# Reshaping a minibinder against Pseudomonas valyl-tRNA synthetase

The target is valyl-tRNA synthetase from Pseudomonas, possibly just one domain of it.

Target sequence: MRKTWIALMPLVIAGVAHSAQAKELATQDQYMCSWGAGTAARAQELKLSGVSLYAARQKIQVYKFAKSWMRMMALGITEQTYDSPSRFKPTAVRQSFYEDCVRYKLARK

Starting binder: DLEKMLFWFEFLVYNHKKRGPSTSPEAISWKKGLQKIGKVIKKLAREQGDDDVLEATIKAEDILNN

This is the structural model for those sequences.
């Protein structure tokens, strides 16, 4: 479980490079949206496995993030994911979260 | 990194607003978590003298709490 939030992200950006998203969004913003999407997918995985929100929060508290603010954001993304009634597969949640994140950033220029 | 924190805070608040009101335990926990994030960002923005981030965080908090 130690690698839960980051280990499954390394090639996601390469596999999802859609031209419309890449046209105006800076590389740093693409990284942020990919990180968030991976976090949401992990949270969905826990939710579908029957892990309570409380237990999911405890897993995030003990995970070794590079920065403490990353833990805060992972908690927020996880709580959003648990609030959703969605039972979609984690890969679908990753994709929709990423697309929503990119769309939000582009709309807020 | 304060700008990255602001980006996530604003996006998560936007998502919360789109979801609408709910009394579920998950929705309550989500809102409380966002309130804590906002407090931390404001504290850091004040410490660093970043008035732009401070103002943006307060605006997002108003959206969250309306």
């Amino acid at each position: 479980m130690r690698k839960t939030w980051i280990a499954l992200m390394p090639l996601v950006i390469a596999g999802v490079a859609h031209s419309a998203q890449a046209k105006e969004l800076a590389t740093q913003d693409q990284y942020m949206c990919s990180w968030g999407a991976g976090t949401a997918a992990r949270a969905q995985e826990l939710k579908l496995s029957g892990v309570s929100l409380y237990a999911a929060r405890q897993k995030i508290q003990v995970y070794k993030f590079a920065k403490s603010w990353m833990r805060m954001m992972a908690l927020g993304i996880t709580e959003q994911t648990y609030d959703s009634p969605s039972r979609f597969k984690p890969t679908a949640v990753r994709q929709s979260f990423y697309e929503d994140c990119v769309r939000y950033k582009l709309a807020r220029k | 990194d304060l700008e990255k924190m602001l980006f996530w805070f604003e996006f998560l608040v936007y998502n919360h607003k789109k979801r609408g009101p709910s009394t579920s335990p998950e929705a309550i926990s989500w809102k409380k978590g966002l309130q804590k994030i906002g407090k931390v960002i404001k504290k850091l923005a004040r410490e660093q003298g970043d008035d732009d981030v401070l103002e943006a965080t307060i605006k997002a908090e108003d959206i969250l709490n309306n």

All structures and outcomes here are computational predictions, so any rise, fall or lack of change in binding is computed, not measured.

## Binder helix 1 and the start of helix 2

We begin with F11->N, in the binder's first helix, and the calculation strongly disfavors it. The phenylalanine lies against target residues F97, D100, C101 and Y104, whereas asparagine reaches only Y104. Contacts shift elsewhere too: binder K18 gains a salt bridge to target D100, while binder S29 loses its hydrogen bond to target E79. A small polar side chain probably cannot stand in for a broad ring on this largely hydrophobic patch. We keep F11.

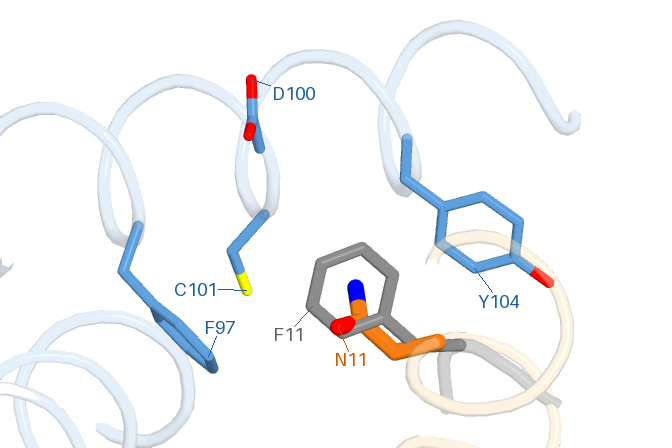
F11->N beside target F97, D100, C101 and Y104, with the old side chain in gray, the new one in orange and the target's residues in blue. Dashes in these pictures mark polar contacts in a single prediction; the text follows the consensus of the predictions, so the two can differ.

The next step, M5->K on the same helix, is disfavored. Methionine rests on the target's W69 and M73; lysine keeps W69 but trades M73 for M72. The likely cost is a charged tip among aromatic and sulfur-containing side chains, which offer it no opposite charge. M5 stays.

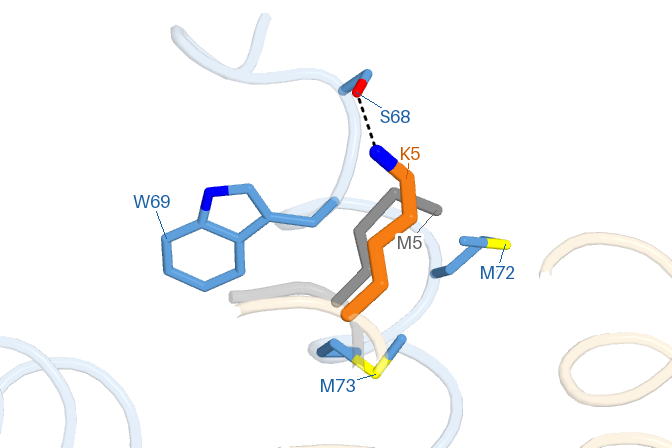
M5->K with target S68, W69, M72 and M73.

Moving to the binder's second helix, we try A27->D, which comes out strongly disfavored. Alanine only grazes target D83, and aspartate makes no lasting contact with the target. Nearby, binder E26 loses touch with target Y82, and binder S29 gives up its hydrogen bond to E79. One plausible reading is that a new negative charge near D83 is repelled and unsettles this end of the helix. The replacement is dropped.

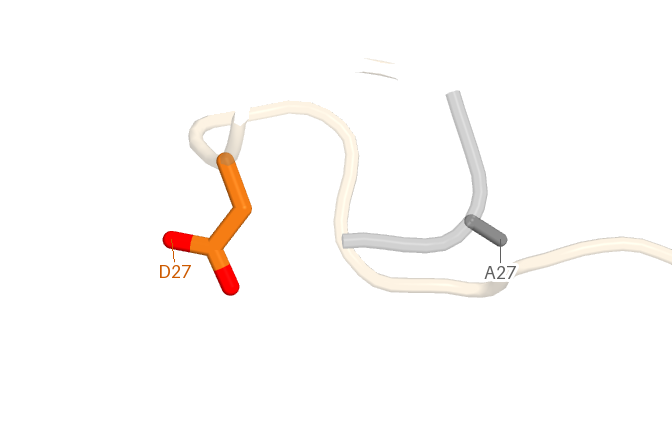
A27->D, with the old binder laid onto the new pose and no target residue near enough to be drawn.

Back on the first helix, the calculation strongly disfavors F11->I. Isoleucine holds on to target C101 and Y104 but lets go of F97 and D100, and the rest of the interface shifts as it does with asparagine. Being hydrophobic is apparently not enough here: a short, branched side chain seems unable to span what the ring covers. The starting binder remains the best design so far.

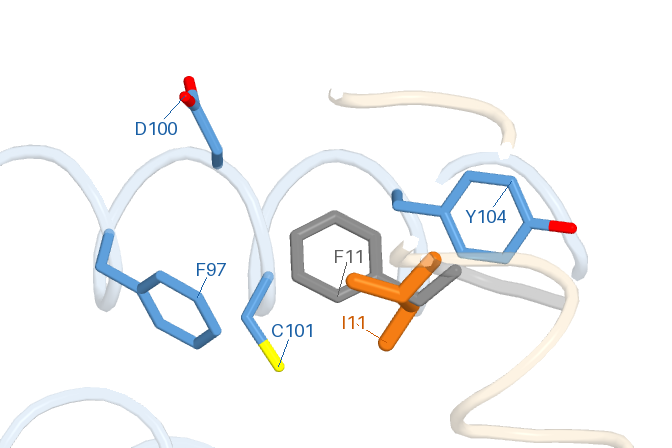
F11->I with target F97, D100, C101 and Y104.

## The polar stretch from target E79 to D83

Now take W30->F, on the binder's second helix. This replacement is favored. Both rings lie against target E79, Q80 and D83, so the contacts alone do not explain the gain. Perhaps the smaller ring settles more easily along these polar side chains while still covering their carbon atoms. We carry F30 forward, and this becomes the best design so far.

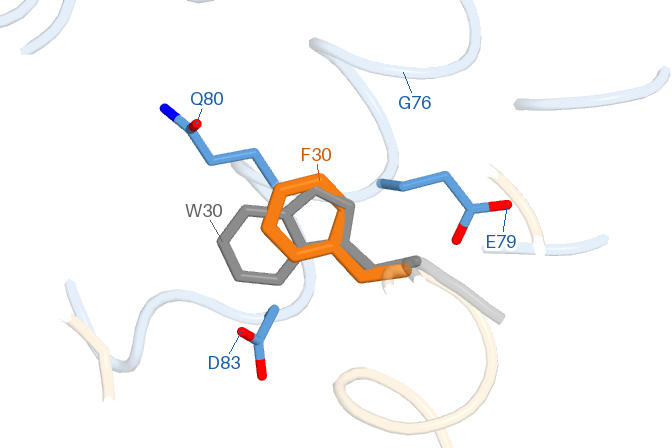
W30->F with target G76, E79, Q80 and D83.

With F30 in place, R19->H, on the binder's first helix, is disfavored by the calculation. Arginine leans against target D83, forms a salt bridge with its side chain and donates a hydrogen bond to its backbone. Histidine merely brushes that residue. It is shorter and mostly uncharged at neutral pH, so it probably lacks both the reach and the charge that D83 calls for. We retain R19.

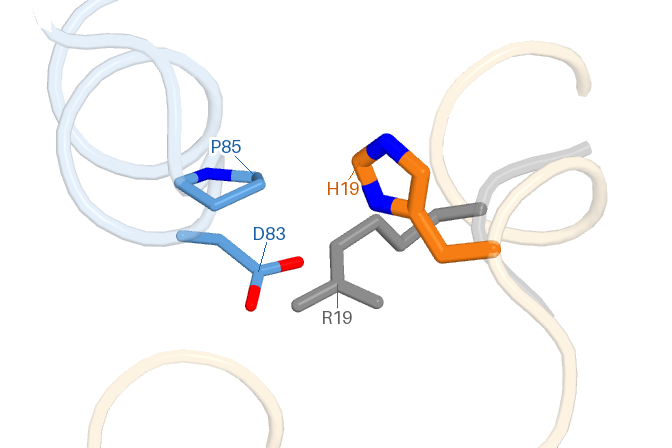
R19->H with target D83 and P85.

## The hydrophobic surface from target W69 to I77

For M5->F, the calculation sees essentially no difference. In the best design so far, this binder methionine touches target W69, M72 and M73, and phenylalanine touches the same residues. Set beside the lysine result, this suggests that nonpolar character matters more at position 5 than exact shape. With nothing gained, we stay with methionine.

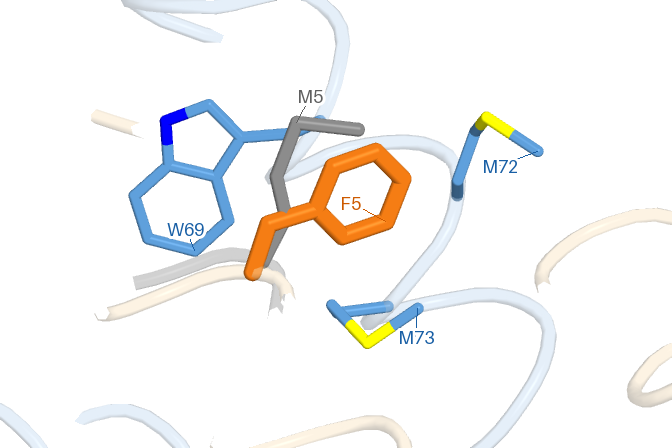
M5->F with target W69, M72 and M73.

Further along the first helix comes L12->Y, and it is strongly disfavored. Leucine sits against target G76 and I77. Tyrosine keeps those contacts, extends to M73 and even forms a hydrogen bond to its backbone, while binder F30 loses contact with target D83. Because glycine has no side chain, the binder can approach G76 closely, and a long ring with a polar tip may fit that space poorly. Added contacts need not mean better predicted binding, and L12 stays.

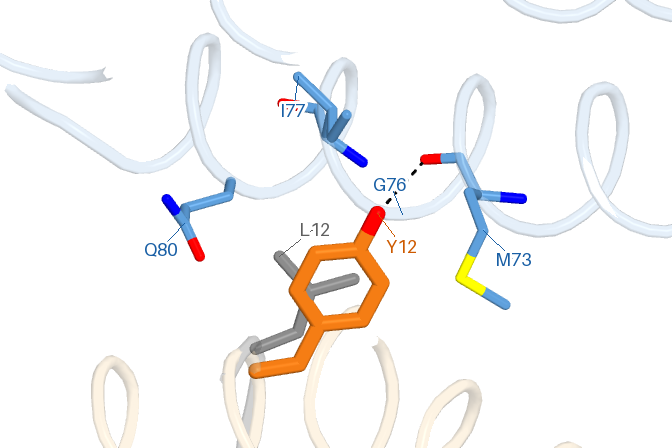
L12->Y with target M73, G76, I77 and Q80.

On the second helix, V40->A is neither favored nor disfavored. Valine touches target M72, and the smaller alanine still does. The extra methyl groups of valine seem to contribute little, as we might expect near the rim of an interface. The best design so far keeps V40.

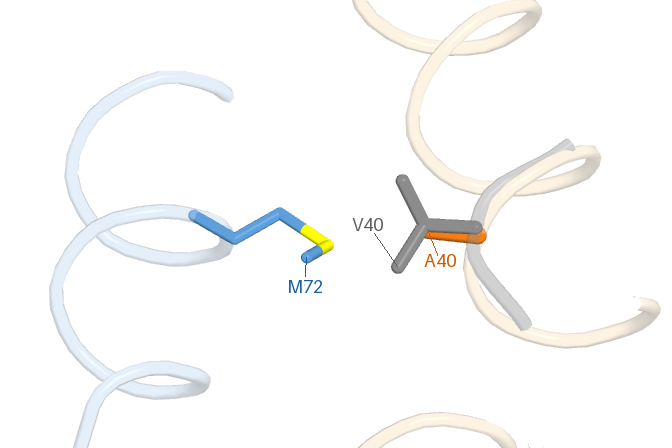
V40->A with target M72.

The following step is L12->K, which the calculation strongly disfavors. Lysine stays against target G76 and hydrogen-bonds to its backbone, but loses leucine's contact with I77. Binder K18 picks up a salt bridge to D100, yet binder M5 leaves M73, W8 leaves C101, and N15 loses its hydrogen bond to Q80. Lysine and tyrosine both bring a longer, polar-tipped side chain to a spot that seems to suit a compact, nonpolar one. Leucine is retained.

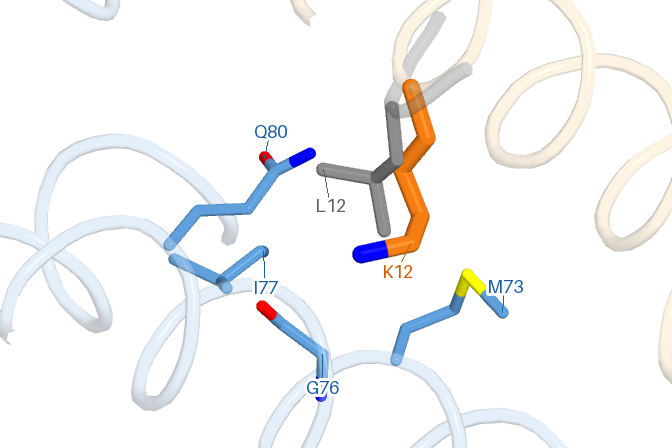
L12->K with target M73, G76, I77 and Q80.

What about I37->L, on the binder's second helix? It is disfavored. Both isomers touch target M72 and M73, so the contacts give no clear reason. The branch point moves one carbon farther from the backbone, which may make for a less snug fit against the methionines. We keep I37.

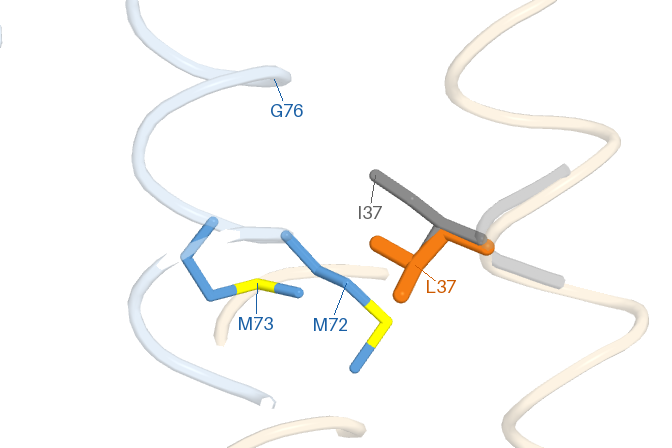
I37->L with target M72, M73 and G76.

At the binder's N-terminus, the calculation disfavors D1->E. Aspartate, in a loop just ahead of the first helix, hardly meets target W69, while the longer glutamate lies against it and forms a hydrogen bond. That looks like a gain, and the contacts leave the outcome unexplained. Pinning down a flexible chain end might cost more than the bond returns. D1 remains.

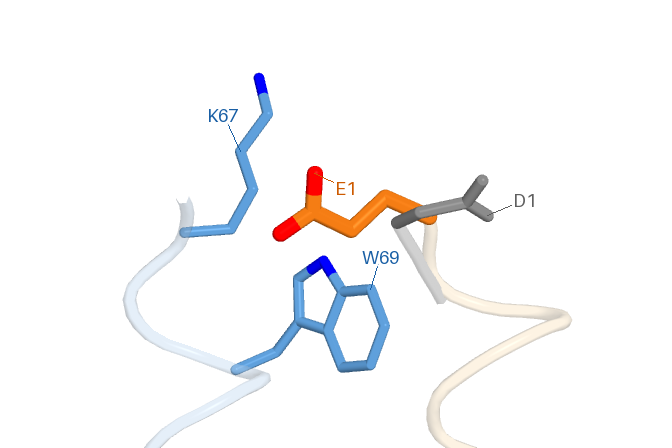
D1->E with target K67 and W69.

## The patch at target Y104 and the surface around E79

We return to the binder's first helix with F11->M, a replacement that is disfavored. Methionine preserves the contacts with target F97, C101 and Y104 but misses D100, and neighboring binder L12 now touches Q80. Its length lets it cover much of the patch, but a flexible chain is probably a poorer partner for the target's aromatic residues than a flat, rigid ring. F11 is kept.

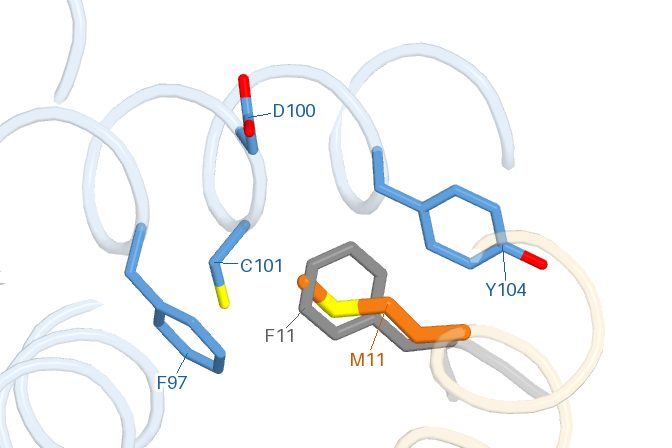
F11->M with target F97, D100, C101 and Y104.

On the second helix, A27->S leaves the calculated outcome about where it was. In the best design so far, the backbone of binder A27 hydrogen-bonds to target D83, and serine preserves that bond, which needs no particular side chain. A small neutral residue seems acceptable here, consistent with the idea that aspartate's charge is what causes trouble. We continue with alanine.

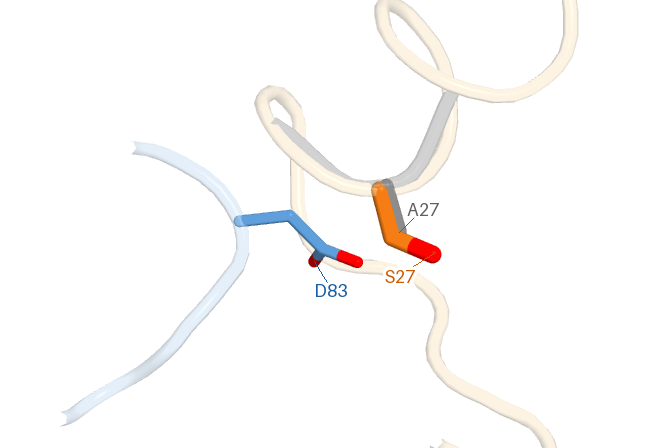
A27->S with target D83.

Next we revisit F11->I, this time with F30 present, and the calculation disfavors it, though less severely than in the starting binder. Isoleucine now touches only target Y104, giving up F97, D100 and C101. Binder W8 gains a contact with target C33, and binder I37 loses one with M73. In both backgrounds, isoleucine appears too short to replace the ring, so phenylalanine stays.

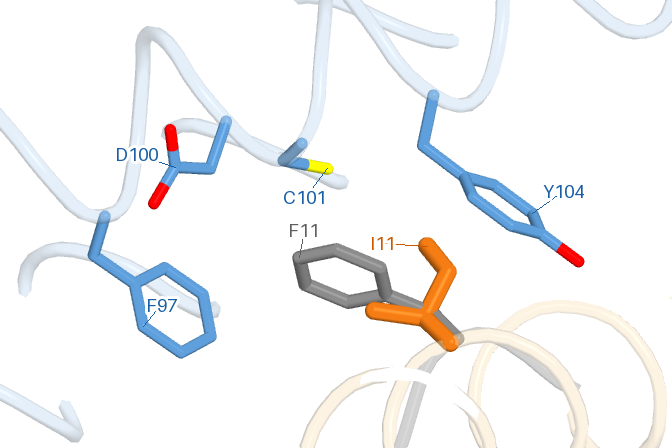
F11->I in the F30 background, with target F97, D100, C101 and Y104.

Then comes G33->E, in the binder's second helix, and the calculation favors it. Glycine has no lasting contact with the target. Glutamate forms a salt bridge with target R57 and lies along L75 and E79, while the backbone of binder F30 gains a hydrogen bond to E79. The new charge does sit close to that of E79, but the salt bridge and added packing apparently outweigh the repulsion. Glutamate also suits a helix better than glycine, which may help. We carry E33 forward.

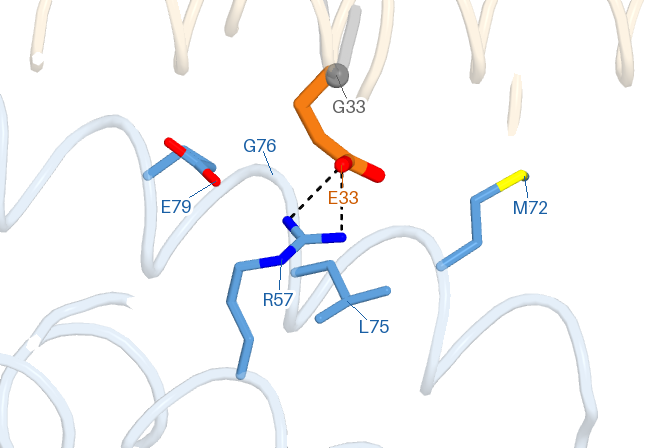
G33->E with target R57, M72, L75, G76 and E79.

## The interface as a whole

The best design overall combines W30->F and G33->E. The calculation strongly favors it over the starting binder and models its interface with confidence.

Final binder: DLEKMLFWFEFLVYNHKKRGPSTSPEAISFKKELQKIGKVIKKLAREQGDDDVLEATIKAEDILNN

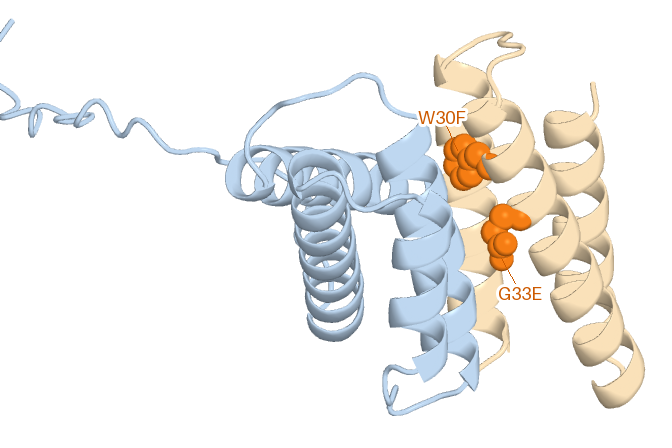
The whole final complex, with the target in pale blue, the binder in pale orange and the side chains that differ from the start as orange spheres.

So what does this target want? The predictions favor a hydrophobic core supplied by the binder's first helix. F11 spans target F97, D100, C101 and Y104, and is preferred to asparagine, isoleucine and methionine. L12 offers a compact, nonpolar side chain to target G76 and I77, and position 5 accepts methionine or phenylalanine against W69, M72 and M73. Binder W8 reaches widely across target M32, W35, G36, M73, I77, F97 and C101, flanked by F7, though neither was varied, so their importance is inferred from contacts alone.

On the second helix, the predictions favor phenylalanine over tryptophan at position 30 and isoleucine over leucine at 37, and tolerate either valine or alanine at 40. Around the core, they favor charges with a partner in reach: binder R19 with target D83, and binder E33 with target R57. The final model also has untested polar links from binder N15 to Q80, S29 to E79 and E10 to R108.

The predictions argue against lysine at binder positions 5 and 12, tyrosine at 12, histidine at 19, glutamate at 1, and aspartate at 27, where a small neutral residue serves. A new hydrogen bond does not by itself make a replacement favorable. The calculation leans toward keeping the closely fitted hydrophobic core and adding a complementary charge at its edge.